Interviewer: The target is translation initiation factor IF-3, with this sequence: MKNDSLKGQHRINEQIRAKEVRIVGDDVESAVYPIAQALKMAEDHEADLVEISPNAVPPVCRIIDYSKFLYQLKKRQKEQKAKQVKVNVKEIRFGPQTDDHDYNFKLKHAIGFLQDGDKVKAYVFFKGRSILFKEQGEVLLLRFANDLEEYAKVEQMPLLEGKRMTISLAPKKAGSPKKAETDTAKKENPKKAVETKE

The starting minibinder is: SEQARRNAEFLRERRRYLRRARSREEFLRRFNEVGEEVRRYFRDPKLARLVDELLKLPKISPETLIRGFFRLVGGWAERKAAEQ

The two are predicted to dock like this:
Amino acid sequence: MKNDSLKGQHRINEQIRAKEVRIVGDDVESAVYPIAQALKMAEDHEADLVEISPNAVPPVCRIIDYSKFLYQLKKRQKEQKAKQVKVNVKEIRFGPQTDDHDYNFKLKHAIGFLQDGDKVKAYVFFKGRSILFKEQGEVLLLRFANDLEEYAKVEQMPLLEGKRMTISLAPKKAGSPKKAETDTAKKENPKKAVETKE
Amino acid sequence: SEQARRNAEFLRERRRYLRRARSREEFLRRFNEVGEEVRRYFRDPKLARLVDELLKLPKISPETLIRGFFRLVGGWAERKAAEQ
Repeated sequence: MKNDSLKGQHRINEQIRAKEVRIVGDDVESAVYPIAQALKMAEDHEADLVEISPNAVPPVCRIIDYSKFLYQLKKRQKEQKAKQVKVNVKEIRFGPQTDDHDYNFKLKHAIGFLQDGDKVKAYVFFKGRSILFKEQGEVLLLRFANDLEEYAKVEQMPLLEGKRMTISLAPKKAGSPKKAETDTAKKENPKKAVETKE
Repeated sequence: SEQARRNAEFLRERRRYLRRARSREEFLRRFNEVGEEVRRYFRDPKLARLVDELLKLPKISPETLIRGFFRLVGGWAERKAAEQ
């Protein structure tokens, strides 16, 4: 059971330089032993003497199979990563002028993203220096959050960073069924603005 | 400036009044009252339109409305006081 001494994270067995060590663990009372006796104890357990606190006086060691310990540590880290939920974030851009048709179109997309369990970042991009556009953009984003209240909660209030004001929305429930919508509108490209006259 | 301090006190009192609401129903009633008081206090048509838009957002949480409303109106108040 010779270990690779090039792994420099812990000293084990013959790598331990102290003449006395304190042994801790479930099977032994905490006590100080000469290194030769500590090594014998580890050998009798078919395990390794692992130096876990080299700066203590005397250094603290544990009797454990080091390879199995490292494997279990890596396995626990892998399981912790697997518990992380991967959440996609979809961005929705509002232009400088957003009419009701464009607004509603983007609202329907946001509903779909939120029903799929995605987060939504909606933003307004500003040109120039007008403080009035900033306030109108903030109202637009709050209106968007209001209209999405059934599907989302506000994770972050509208925040201006540079020329971009962004609101962050998180879904309330993964997999909520989409309500019946009668909107059969084709995805039209509005190069020439489609005017909605009253 | 003195006007800016008066504006800040006016808004601070209204923000506190909204936070003391104990139900969503009471909050919405108070929110409408505060919106009217803000419109009368500042007498600015552009601000009044922005306030009207915020008063139409009854679904989002009271905390979100309070933060959005006073951040927006507070910005207006500071800019207006500096122009005088």

Designer: All the structures and outcomes discussed here are model predictions, and none is an experimental measurement.

Interviewer: The first variant is L72F, in helix 4 of the binder, where the leucine rests against the target's E135. How does it fare?

Designer: It is predicted to be harmful, so the starting design remains the incumbent. The variant cannot be placed on the target with confidence, which leaves no new contacts to interpret. The aromatic ring may be too bulky for the space that leucine occupies.

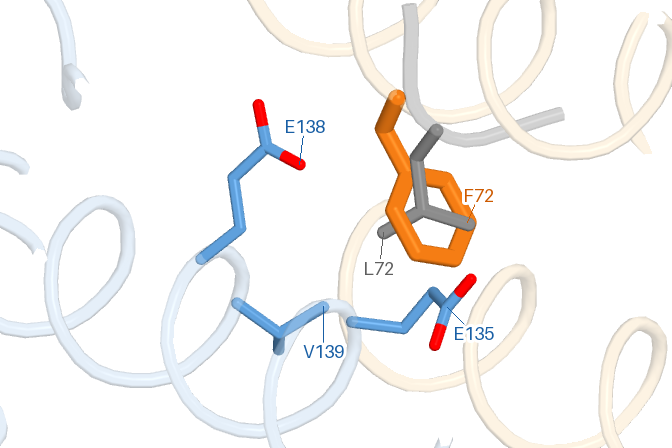
L72F, with the old binder side chain in gray, the new one in orange, and target residues E135, E138 and V139 in blue. Dashes in these pictures mark polar contacts in a single prediction; the text goes by what most predictions agree on, which may be fewer bonds.

Interviewer: In the same helix, the binder's T64 lies against the target's V154 and M157. What about T64V?

Designer: This mutation is predicted to be very helpful, and the variant becomes the incumbent. Valine touches the same residues. It has nearly the shape of threonine, with a methyl in place of the hydroxyl, so it probably suits this nonpolar patch by sparing the cost of burying a polar group.

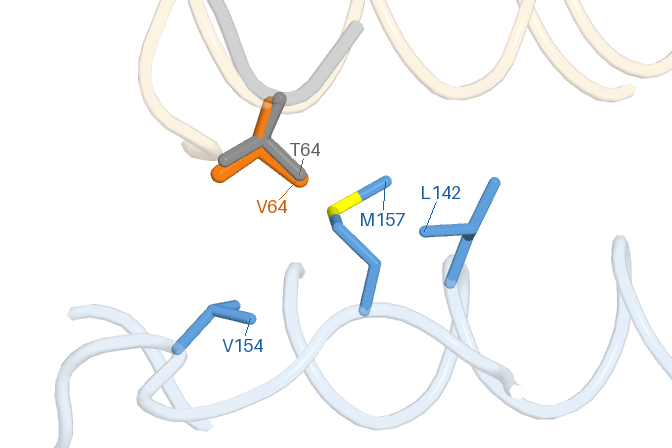
T64V with target residues L142, V154 and M157.

Interviewer: I60L changes a binder loop residue that contacts the target's A145 and N146 and makes a backbone hydrogen bond to N146. What happens?

Designer: It is predicted to be helpful and is carried forward with T64V. Leucine keeps those interactions and also reaches the target's L142. The two side chains are the same size, so moving the branch point apparently improves the fit against the target helix.

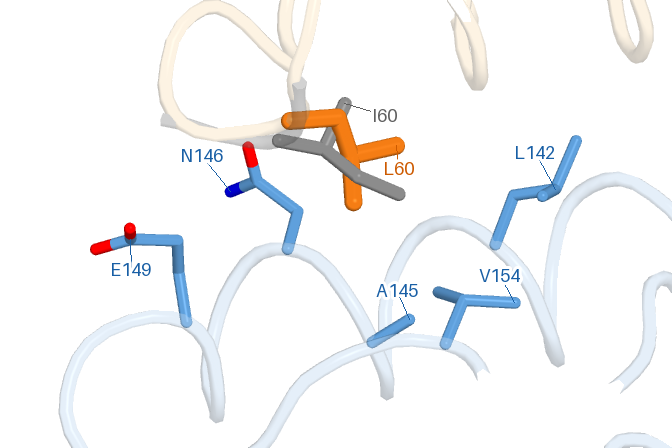
I60L with target residues L142, A145, N146, E149 and V154.

Interviewer: In this incumbent, the binder's L72 touches the target's E135 and E138. What does L72V do?

Designer: The swap is predicted to be harmless, but it brings no advantage, so leucine stays. Valine keeps both contacts and adds the target's V139, while elsewhere the binder's K46 meets the target's L132. A smaller aliphatic side chain seems sufficient here.

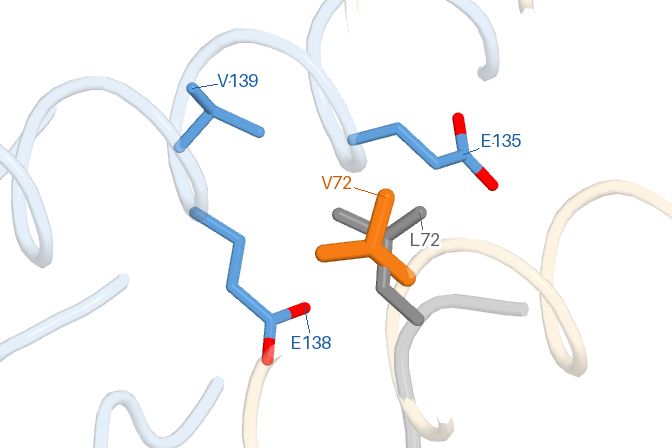
L72V with target residues E135, E138 and V139.

Interviewer: Next door, the binder's R71 forms a salt bridge with the target's E138 and a hydrogen bond to the backbone of its P158. How does R71V compare?

Designer: It is predicted to be neutral, and the incumbent is unchanged. Valine gives up both interactions and only grazes E138. This suggests that they contribute little overall, as often happens with polar pairings that compete with water.

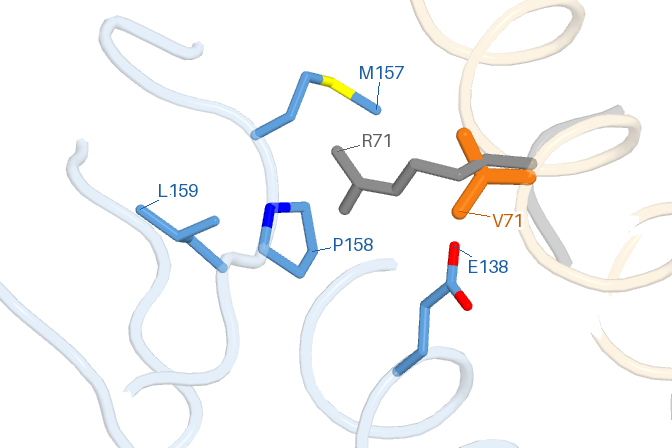
R71V with target residues E138, M157, P158 and L159.

Interviewer: And L72K, replacing the binder leucine that lies against the target's E135 and E138?

Designer: That is predicted to be very harmful, and it is dropped. No reliable bound arrangement emerges. A lysine near glutamates can look attractive, but the leucine probably rests on their nonpolar stems, where a charged group could lose water without finding a partner.

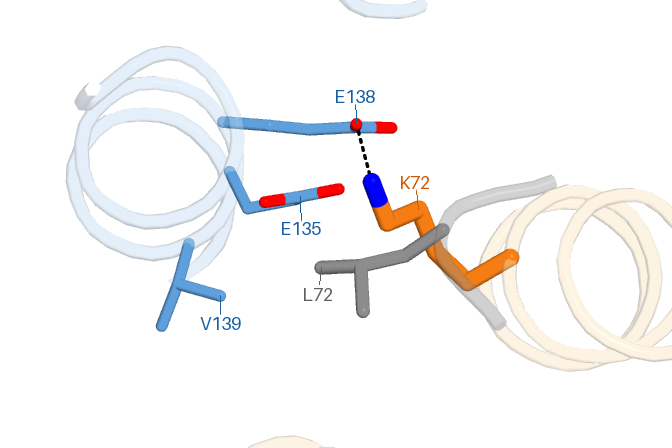
L72K with target residues E135, E138 and V139.

Interviewer: K46Y is in the binder's helix 3, where the incumbent's lysine has no consistent contact with the target. What is the result?

Designer: Tyrosine is predicted to be helpful, so it joins T64V/I60L in the incumbent. It lies against the target's F133, E135 and Q136, with hydrogen bonds to E135 and the backbone of F133. Elsewhere, the binder's L50 gains contact with the target's V139, and the binder's R71 loses its salt bridge. The benefit could come from the new contacts, from removing the lysine, or from both.

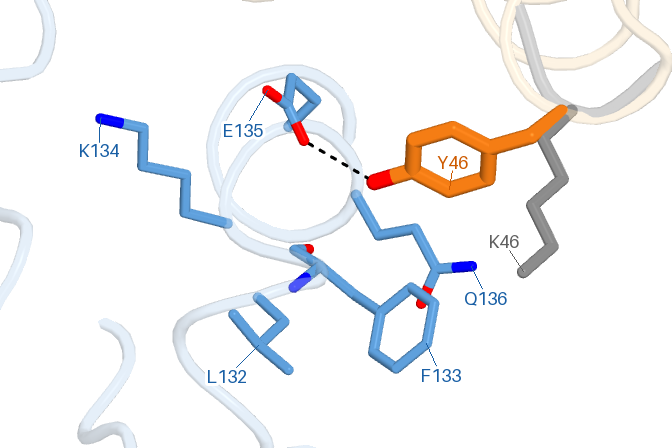
K46Y, with the old binder laid onto the new pose, beside target residues L132 to Q136.

Interviewer: Further along helix 3, the binder's E53 leans on the target's V139. What does E53F do?

Designer: It is predicted to be strongly harmful, so glutamate stays. Phenylalanine still touches V139, and the contacts do not explain so large a setback. A rigid ring may be hard to accommodate here, even beside a nonpolar partner.

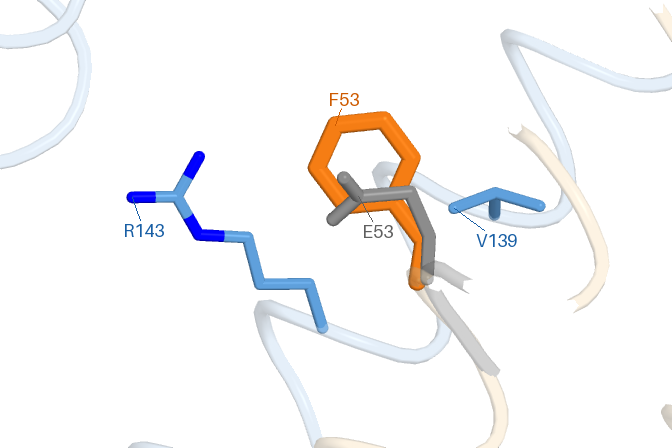
E53F with target residues V139 and R143.

Interviewer: E63Q alters a residue in the binder's helix 4 that has no lasting target contact. How does it come out?

Designer: This one is predicted to be harmless, with no gain, and is not kept. Glutamine makes no lasting contact either, so the negative charge at this position seems to matter little.

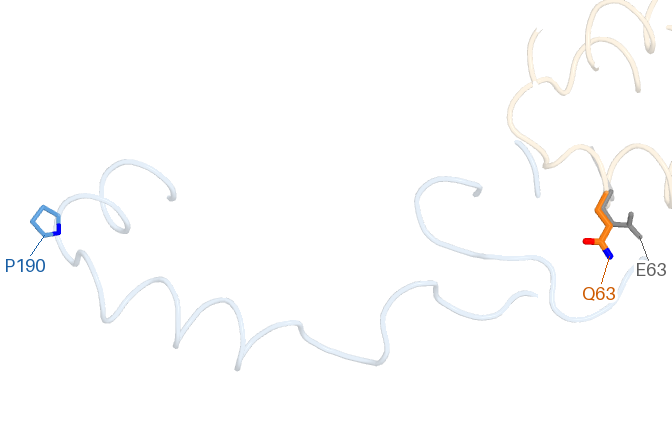
E63Q with target residue P190.

Interviewer: What about L72N, again at the binder leucine beside the target's E135 and E138?

Designer: Asparagine is predicted to be harmful, and the incumbent stands. It touches E135 and forms hydrogen bonds to that residue's backbone and to E138, while the binder's L50 loses contact with the target's V139. The new bonds apparently fail to repay the lost nonpolar packing. Together with phenylalanine, valine and lysine, this points to a site that prefers a modest aliphatic side chain.

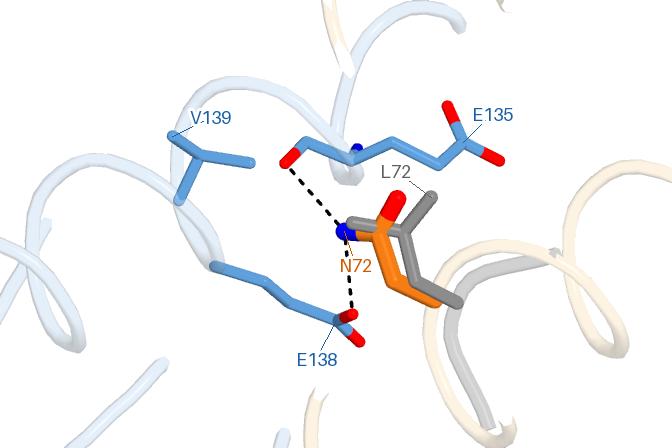
L72N with target residues E135, E138 and V139.

Interviewer: The binder's L54, in helix 3, sits against the target's V139. How does L54Y fare?

Designer: It is predicted to be harmful, so leucine is retained. Tyrosine touches the target's V139 and L142, and the binder's R71 regains its salt bridge. However, the binder's L50 and L72 lose their contacts with the target's V139 and E138, respectively. The larger ring may be pushing the neighboring packing out of place.

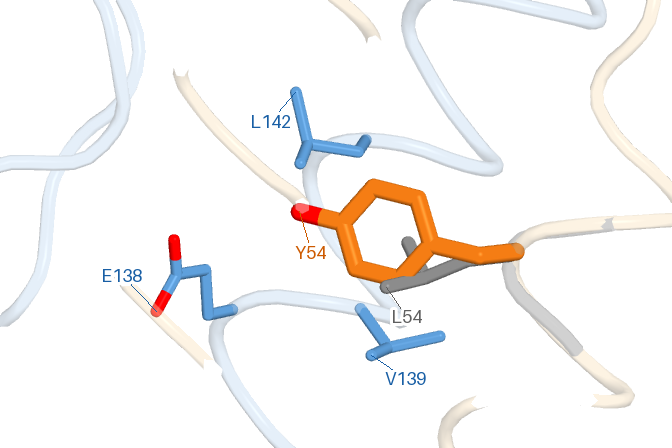
L54Y with target residues E138, V139 and L142.

Interviewer: A21Y is in a binder loop, where alanine makes no regular contact with the target. What follows?

Designer: The mutation is predicted to be neutral and is left out. Tyrosine finds no partner on the target either, presumably because this position is too far from the interface.

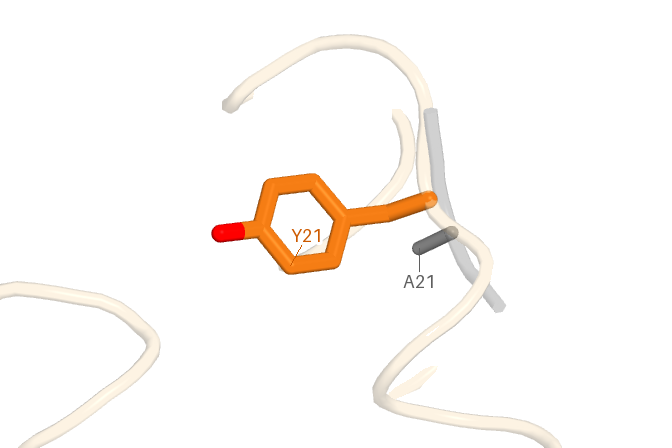
A21Y, with no target residue close enough to be drawn.

Interviewer: E53K reverses the charge of the binder glutamate that touches the target's V139. What is the effect?

Designer: The reversal is predicted to be harmless, though no improvement, so E53 remains. Lysine keeps the V139 contact. Since either charge is tolerated and phenylalanine is not, the position probably favors a flexible side chain with a polar tip, whose stem can lie on the valine.

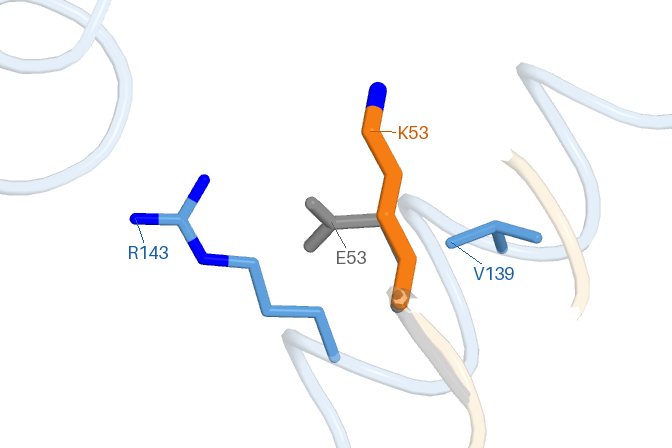
E53K with target residues V139 and R143.

Interviewer: The binder's loop residue K59 touches the target's N146 and E149, and its backbone hydrogen-bonds to N146. What about K59N?

Designer: It is predicted to be neutral, leaving the incumbent as it is. Asparagine preserves those interactions and adds a hydrogen bond to the backbone of N146. The binder's own backbone bond, available with either residue, may matter more than the side chain.

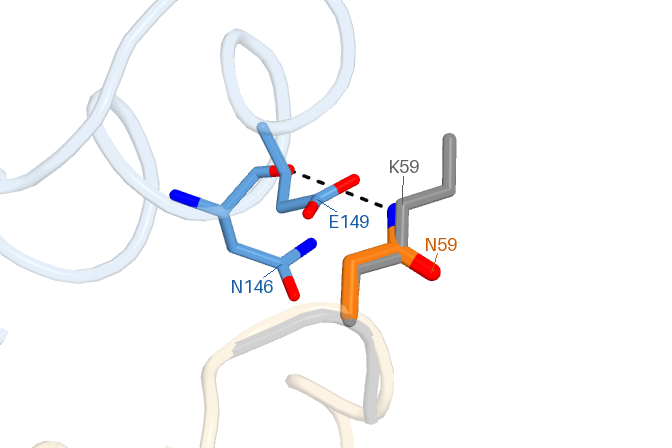
K59N with target residues N146 and E149.

Interviewer: V64Y changes the binder's helix 4 valine, which rests on the target's V154 and M157. How does that go?

Designer: Tyrosine here is predicted to be harmful, and valine stays. It touches both residues and adds a hydrogen bond to the backbone of V154, so the contacts alone do not account for the result. With threonine also inferior to valine, the likely preference is for something both compact and nonpolar.

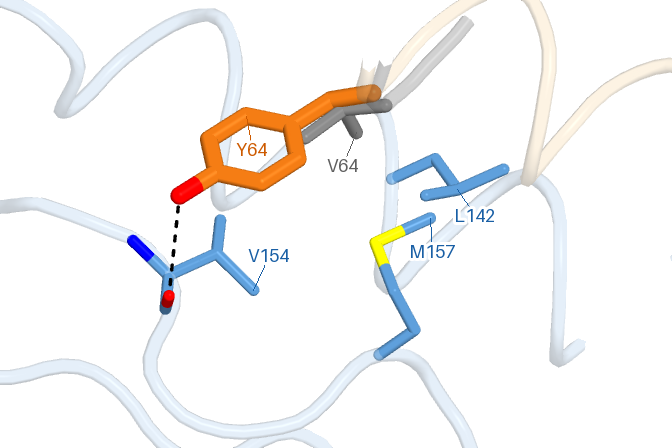
V64Y with target residues L142, V154 and M157.

Interviewer: And R22H, at a binder loop arginine with no stable target contact?

Designer: That change is predicted to be harmless, but it offers nothing and is not adopted. Histidine also forms no stable contact, which fits the idea that this loop plays little part in the interface.

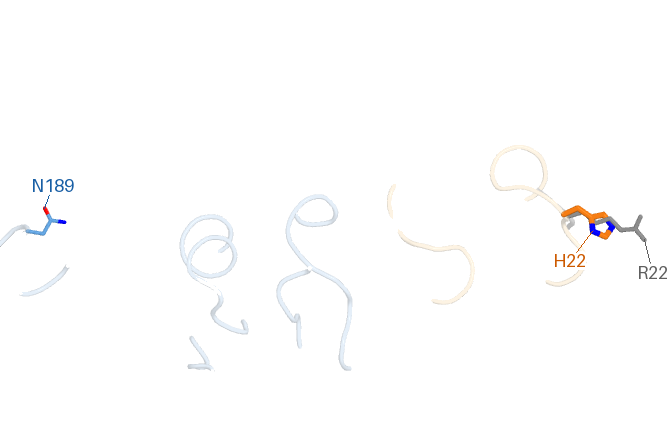
R22H with target residue N189.

Interviewer: P58V/R71S/L72V combines three binder mutations. In the loop, P58 only brushes the target's N146. In helix 4, R71 hydrogen-bonds to the backbone of the target's P158, and L72 touches the target's E135 and E138. What happens?

Designer: Together they are predicted to be helpful, and all three enter the incumbent. V58 makes a backbone hydrogen bond to the target's N146, S71 hydrogen-bonds to its E138, and V72 touches its E135, E138 and V139. The binder's L60 loses contact with the target's L142.

Replacing proline frees a backbone NH, which could help the loop engage the target. Still, no single mutation can take the credit: L72V alone is neutral in an earlier incumbent, and neither P58V nor R71S appears on its own.

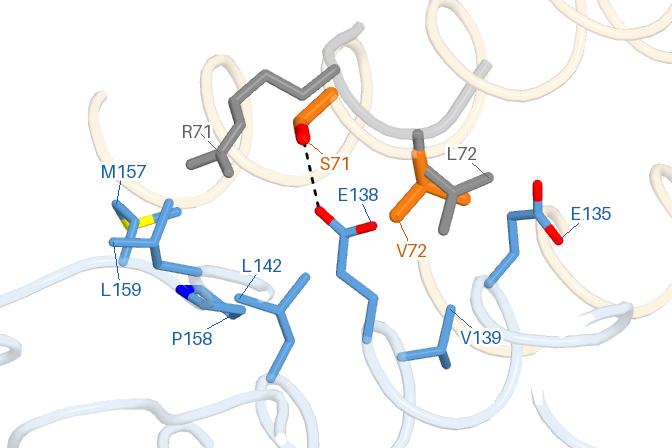
R71S/L72V with target residues including E135, E138, V139 and P158.

Interviewer: The binder's Y46, in helix 3, touches the target's F133, E135 and Q136 and hydrogen-bonds to E135. What does Y46S do?

Designer: It is predicted to be neutral, so the incumbent keeps tyrosine. Serine has no persistent target contact, while the binder's W76 gains a backbone hydrogen bond to the target's E135. That bond may compensate, or the benefit of K46Y may owe more to removing lysine than to adding the ring. The two comparisons involve different incumbents, so the question stays open.

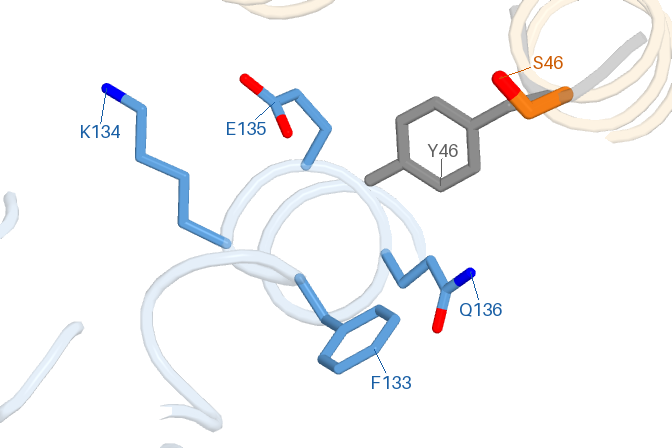
Y46S with target residues F133, K134, E135 and Q136.

Interviewer: Which design is best overall?

Designer: The one carrying K46Y/P58V/I60L/T64V/R71S/L72V. As a set, these mutations are predicted to be very helpful relative to the start, and the interface is modelled with confidence.

Its sequence is: SEQARRNAEFLRERRRYLRRARSREEFLRRFNEVGEEVRRYFRDPYLARLVDELLKLVKLSPEVLIRGFFSVVGGWAERKAAEQ

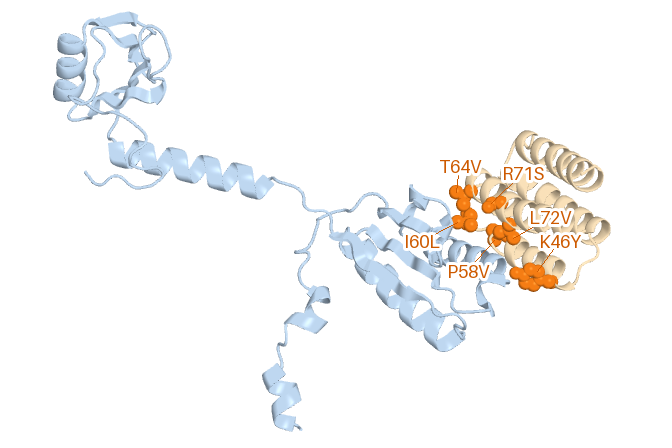
The whole final complex, with the target in pale blue, the binder in pale orange, and side chains that differ from the start as orange spheres.

Interviewer: So what does this target want from a binder?

Designer: The predictions favor well-fitted aliphatic side chains along the target helix from E135 to N146 and on the nearby V154 and M157. The clearest preference is for valine at binder position 64, with leucine favored at 60 and 54, and leucine or valine at 72. The binder's backbone at 58 to 60 hydrogen-bonds to the target's N146. Binder residues L50, L57, R67, W76 and R79 complete the interface, the last through a salt bridge to the target's E135, although no variant probes them.

Binder position 53 appears to suit a flexible polar residue of either charge. Position 46 accepts tyrosine or serine, with lysine less favored, and 59 and 71 allow some variety. The predictions argue against aromatic rings at binder positions 53, 54, 64 and 72, and against polar side chains at 64 and 72, even when they offer extra hydrogen bonds.